Q: What is the target, and where does the binder sit?

A: It is large ribosomal subunit protein uL22. The site consists mostly of beta strands, which a 72-residue minibinder meets with its third strand and a helix.

Q: Here is the target: MSKPKTPRSIAENEAQAIVSNLRVSPRKLNLVAQLIRNRKASDAVATLTFSKRRIAQAVKKALESAIANAENNHQLDVDRLVVSRAEVGRSIVMRRFHARGRGRAARVEKWFSHLKIVVAERSQETETKAEAA

And here is the starting binder: GIRQLSLEVLKFEPEEVIMIAEYDVEGETVEFEINVFNAARFKSPEEVFNYVYETVLKQLLQEVKQEILEEQ

Predicted complex (target, then binder):
Amino acid sequence: MSKPKTPRSIAENEAQAIVSNLRVSPRKLNLVAQLIRNRKASDAVATLTFSKRRIAQAVKKALESAIANAENNHQLDVDRLVVSRAEVGRSIVMRRFHARGRGRAARVEKWFSHLKIVVAERSQETETKAEAA
Amino acid sequence: GIRQLSLEVLKFEPEEVIMIAEYDVEGETVEFEINVFNAARFKSPEEVFNYVYETVLKQLLQEVKQEILEEQ
């Protein structure tokens, strides 16, 4: 009997992509993630393609990776994929001070964020209801 | 130049690492508070700091150096 492996955090009809250390605050990243949650994957790609937000192209790349994973590694039907989760979290936060409390450069925060995108294959019935709503 | 003066580890836990790094940058003392989240993959504080240095801090120190030189 082989050694146990780390359990999957996703279902068999799902595929994911994880991106760490995106140079954007979690708040700004979540604004883009909100645009794609519960959307058909093809619609989400189109939305990100035309977004003027700077981070949207990085999110698009992550979404395309999740879609490719679904097709190539899980044999899921790309036409039935929906973005079931788009999770945003903190990765690295860095705060800077000058020792003497000078005004101009007294403090700067740098935020790096974590993004997890999960796509799930949906039945025809479920997909139809989502589009009608 | 840029010279590291100190590194202090305040917290080393699987969910979060907190470090304070102090530098002399062109004669000015600059302090960084560094929080790393989801850090269970790291086996030591040194490993965490090296990761942060190579991915974020090295470039940030160059940016700080330029700011200080332009102010002088």
């Amino acid at each position: 009997m082989s050694k146990p492996k780390t359990p999957r955090s996703i279902a068999e009809n799902e595929a994911q992509a994880i991106v760490s250390n995106l140079r954007v605050s979690p708040r700004k990243l979540n604004l883009v993630a909100q645009l794609i949650r519960n959307r058909k994957a093809s619609d989400a790609v189109a939305t990100l393609t035309f977004s003027k937000r700077r981070i949207a192209q990085a999110v698009k790349k992550a979404l395309e990776s999740a879609i490719a994973n679904a097709e190539n590694n899980h044999q899921l039907d790309v036409d039935r994929l929906v973005v079931s989760r788009a999770e945003v979290g903190r990765s690295i936060v860095m705060r800077r001070f000058h020792a003497r409390g000078r005004g101009r450069a007294a403090r700067v925060e740098k935020w790096f964020s974590h993004l997890k995108i999960v796509v799930a294959e949906r039945s025809q019935e479920t997909e139809t209801k989502a589009e009608a709503a | 130049g840029i010279r590291q003066l100190s590194l202090e580890v305040l917290k080393f836990e699987p969910e979060e690492v907190i470090m304070i790094a102090e530098y002399d940058v062109e004669g000015e003392t600059v302090e960084f508070e560094i929080n790393v989240f989801n850090a269970a993959r790291f086996k030591s504080p040194e490993e965490v700091f090296n990761y942060v240095y190579e991915t974020v801090l090295k470039q940030l120190l160059q940016e700080v150096k330029q700011e200080i030189l332009e102010e002088q």

What holds them together?

A: Binder strand 3 forms backbone hydrogen bonds along the target from Ser91 to Ala99. The helix covers target Ile92, Met94 and Phe112 and reaches Arg96. All structures and outcomes here come from computation, with nothing measured experimentally. Each candidate is compared with the template, meaning the best design so far.

Q: How would you classify the effect of binder replacements Glu31 to Gln, Glu33 to Asp and Val64 to Tyr?

A: Predicted binding is about unchanged, so the template stays. Both strand positions keep their backbone bonds, while packing against target Phe97 passes from position 31 to 33. On the helix, Tyr64 adds a hydrogen bond to target His98, without net benefit.

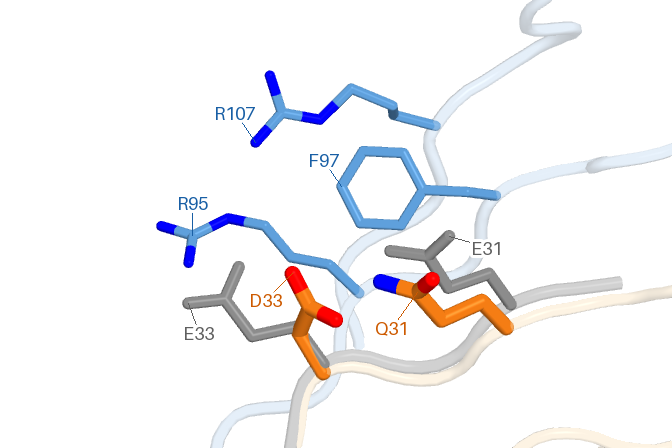
Glu33 to Asp and Glu31 to Gln near target Arg95, Phe97 and Arg107, with old side chains gray, new ones orange and target residues blue. In every panel, a dashed line is a polar contact in that particular model; a bond that most other predictions lack is treated as absent in the text.

Q: Does a candidate with Thr29 to Phe, Phe32 to Tyr and Ile34 to Val gain or lose affinity?

A: Neither, by prediction. Along strand 3, Phe29 keeps the backbone bond to target Ala99 but stops packing against it. Tyr32 reaches target Met94 as well as Arg96, and the smaller Val34 still touches that methionine.

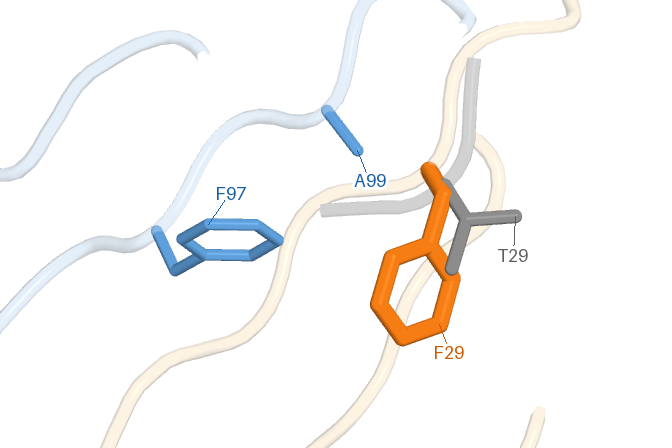
Thr29 to Phe beside target Phe97 and Ala99.

Q: Should Glu28 to Arg, Asn38 to Tyr and Glu67 to Trp go into affinity maturation?

A: No; they seem to undermine modelled binding, and the candidate cannot be placed reliably. In the template, strand residue Glu28 and loop residue Asn38 only graze the target, whereas helix residue Glu67 forms a salt bridge with target Arg96. Losing that charge pair may matter, though it is not isolated.

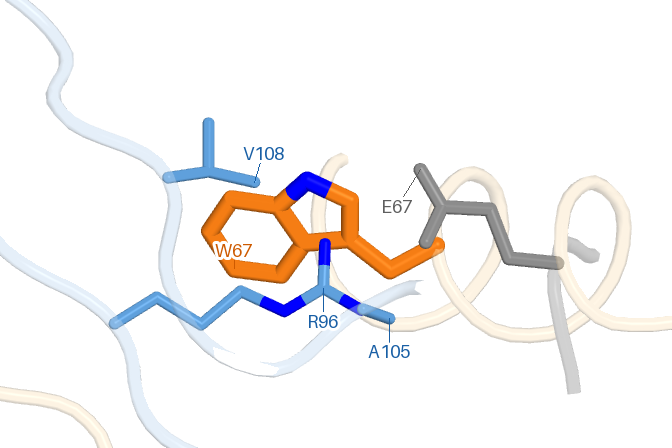
Glu67 to Trp, overlaid on the earlier pose, near target Arg96, Ala105 and Val108.

Q: Do Ile34 to Met and Glu71 to Thr improve complementarity?

A: No, computed binding is much the same. Met34 rests against target Met94 as isoleucine does, suggesting that this strand position accepts several hydrophobic shapes. Binder position 71 makes no lasting contact either way.

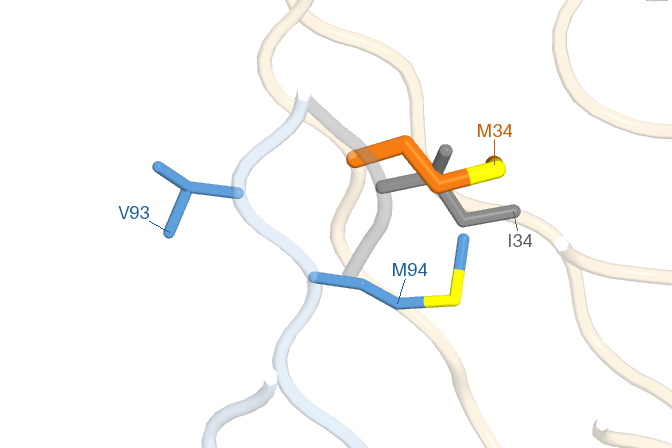
Ile34 to Met beside target Val93 and Met94.

Q: Are Thr29 to Tyr and Ile68 to Ala likely to make the binder stickier?

A: No, it is predicted to be less sticky. Thr29 packs against target Ala99 and shares a backbone bond with it, while Tyr29 merely brushes target His98. Lost strand pairing might contribute, but so might shrinking helix residue 68, although it has no consistent target contact.

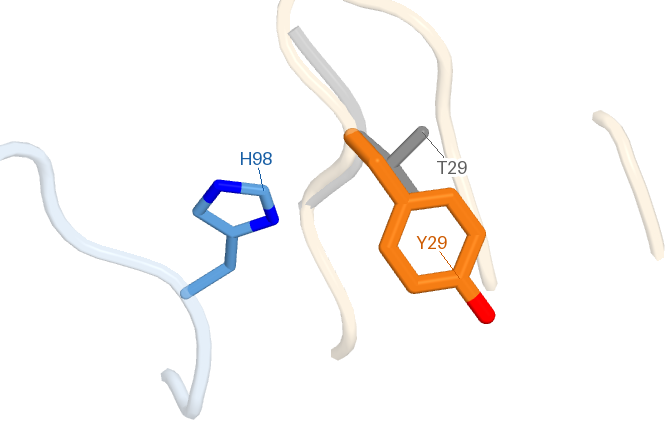
Thr29 to Tyr near target His98, with the old binder overlaid on the new pose.

Q: Which way does Val56 to Ile shift affinity?

A: Neither way, in the prediction. Both side chains sit against target Ile92, Met94 and Phe112, so the extra carbon on the helix finds no new partner.

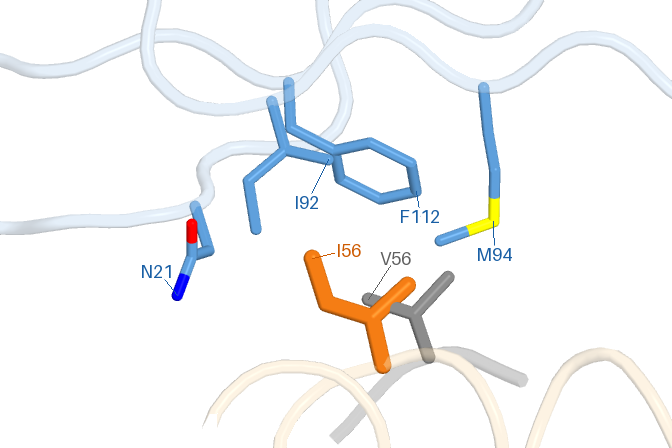
Val56 to Ile among target Asn21, Ile92, Met94 and Phe112.

Q: Is binding increased, decreased or unchanged with Phe37 to Tyr and Thr55 to Met?

A: About unchanged, as modelled. On the strand, Tyr37 preserves the ring's packing and adds a hydrogen bond to target Arg90. On the helix, position 55 goes from skimming target Ile92 to lying against Asn21. These extra contacts bring no evident advantage.

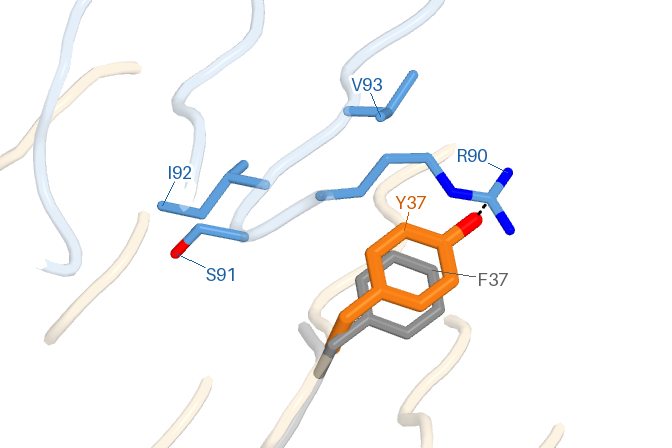
Phe37 to Tyr beside target Arg90, Ser91, Ile92 and Val93.

Q: Does Glu28 to Gln lose or gain affinity?

A: Neither is expected. This strand residue trades glancing contact with target His98 and Arg102 for equally faint contact with Arg100, so its charge appears dispensable.

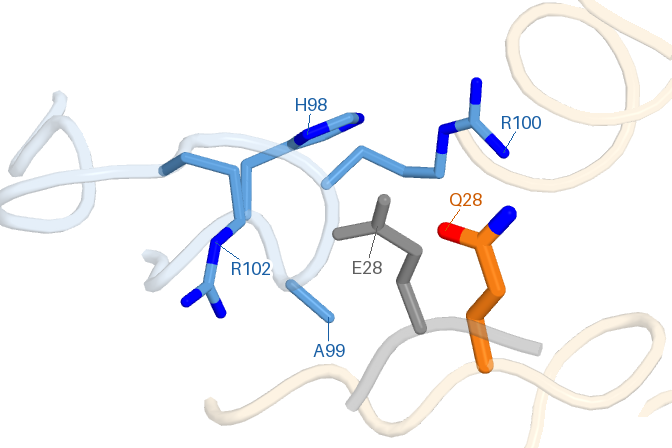
Glu28 to Gln near target His98, Arg100 and Arg102.

Q: Do Phe32 to Trp and Thr55 to Asn belong in affinity maturation?

A: Yes; they boost predicted binding, and this candidate becomes the template. Where Phe32 touches only target Arg96, Trp32 spans Met94, Arg95 and Arg96. Asn55 hardly reaches target Asn21, so the broader ring is the likelier cause, though the replacements come together. The gain comes despite binder Thr29 losing hold of target Ala99.

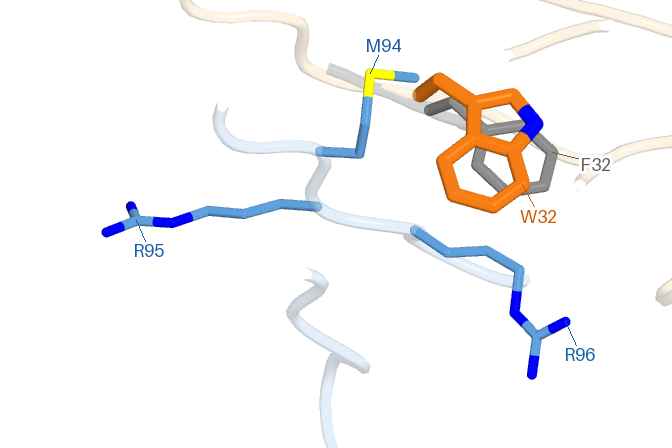
Phe32 to Trp beside target Met94, Arg95 and Arg96.

Q: Does Asn35 to Thr improve the fit?

A: Yes, computed binding improves, and Thr35 joins the template. Its backbone bond to target Val93 persists, while binder Val36 and Phe37 gain packing against target Ile92 and Ser91, respectively. Beta-branched threonine favors strands and may steady this stretch, although binder Glu33 loses a salt bridge to target Arg107.

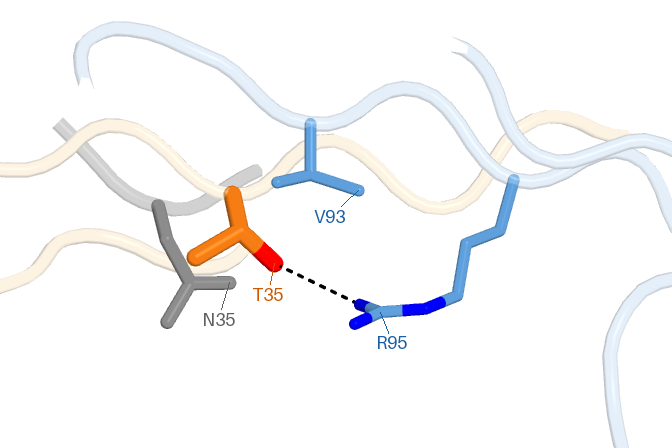
Asn35 to Thr beside target Val93 and Arg95.

Q: Would Asn55 to Asp make the binder stickier?

A: No, predicted binding stays level, and the template keeps Asn55. A light touch on target Asn21 becomes a hydrogen bond, perhaps offset by the cost of stripping water from a charged group.

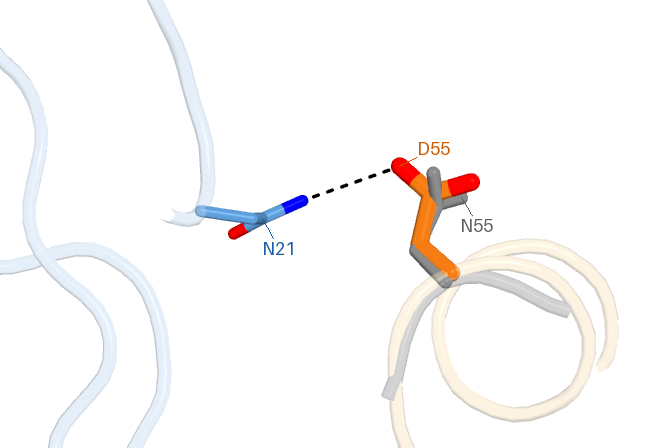
Asn55 to Asp beside target Asn21.

Q: In which direction do Val52 to Tyr and Val64 to Ser move affinity?

A: Sharply downward, by prediction. On the helix, position 52 switches from target Met94 to Ile92, and position 64 swaps packing against target Arg96 for a hydrogen bond. Nearby contacts rearrange too. Crowding by tyrosine or lost nonpolar contact at serine could be responsible.

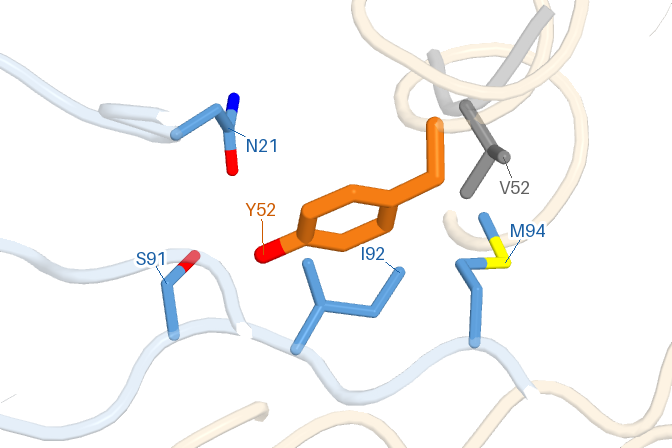
Val52 to Tyr among target Asn21, Ser91, Ile92 and Met94.

Q: How do you classify Glu8 to Asn, Trp32 to Phe and Phe37 to Lys?

A: Modelled binding is greatly decreased, with no dependable placement of the binder. Glu8, on strand 1, has no regular target partner, but the template's Trp32 and Phe37 cover much of the target strand between Arg90 and Arg96. Shrinking one ring and replacing the other with a positive charge near target Arg90 plausibly explains the loss.

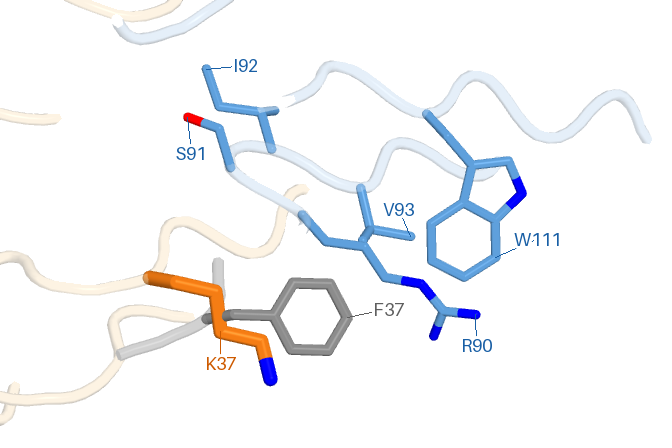
Phe37 to Lys near target Arg90, Ser91, Val93 and Trp111.

Q: Is affinity gained or lost with Glu22 to Thr and Val56 to Asn?

A: Lost, according to the prediction. Position 22, on strand 2, makes no stable target contact. Asn56 still meets target Met94 and Phe112 and adds a hydrogen bond to Asn21, but a polar amide probably suits that hydrophobic patch poorly.

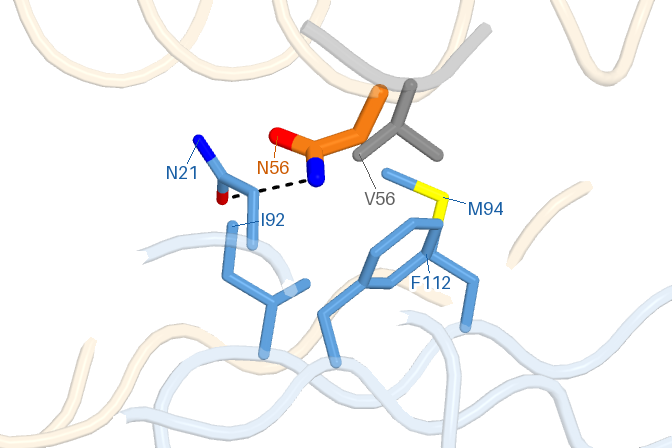
Val56 to Asn among target Asn21, Ile92, Met94 and Phe112.

Q: Should Glu22 to Phe and Asn55 to Leu be carried forward?

A: No; they appear to weaken computed binding. Leu55 makes fuller contact with target Asn21, yet binder Tyr51 loses its packing against target Ile92, and Phe22 finds no firm partner. The contacts do not settle which replacement is responsible.

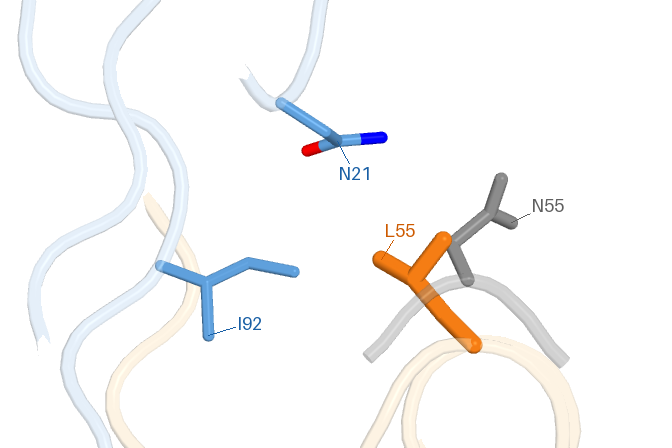
Asn55 to Leu near target Asn21 and Ile92.

Q: Do Ile20 to Arg, Glu22 to Ile and Val36 to Leu improve complementarity?

A: Yes, predicted binding improves, and all three enter the template. Leu36 lies against target Ile92 as valine does, while strand 2 positions 20 and 22 have no persistent target contact before or after. Leucine may fit more snugly, but the contacts alone do not explain the gain.

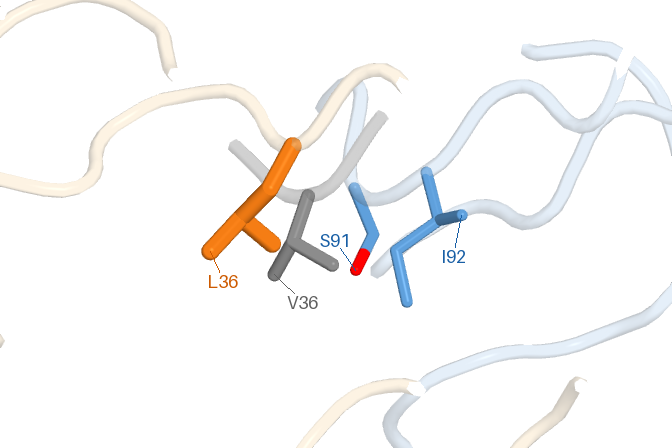
Val36 to Leu beside target Ser91 and Ile92.

Q: Which design comes out best overall?

A: That last candidate, which is predicted to bind far better than the start and has a confidently modelled interface. It carries Arg20, Ile22, Trp32, Thr35, Leu36 and Asn55.

Its sequence is: GIRQLSLEVLKFEPEEVIMRAIYDVEGETVEWEITLFNAARFKSPEEVFNYVYENVLKQLLQEVKQEILEEQ

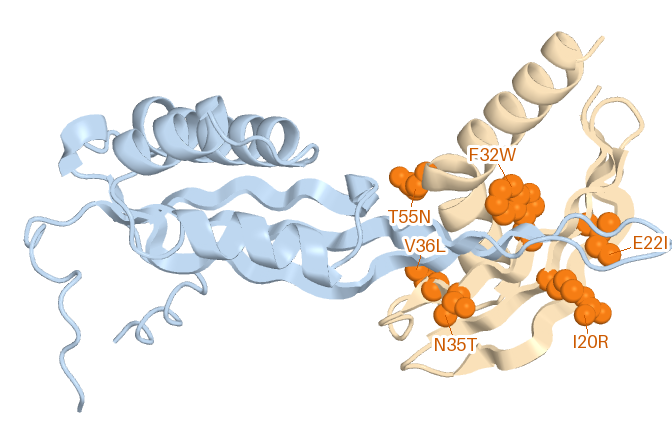
The final complex, with the target pale blue, the binder pale orange and side chains that differ from the start as orange spheres.

Q: What does this target want from a binder?

A: The predictions favor a strand whose positions 31, 33, 35 and 37 pair with the target backbone from Phe97 to Ser91. It does best with a broad aromatic at 32, threonine at 35, hydrophobic residues at 34 and 36, and an aromatic at 37. On the helix, they favor aliphatic side chains at 52, 56, 57 and 60 over target Ile92, Met94 and Phe112, with binder Val64 against target Arg96. Glutamates at 63 and 67 pair with target Arg23 and Arg96.

Replacements to treat warily are tyrosine at 29 or 52, lysine at 37, leucine at 55, asparagine at 56, serine at 64 and tryptophan at 67, though each appears only alongside other changes. An added hydrogen bond alone does not assure better predicted binding.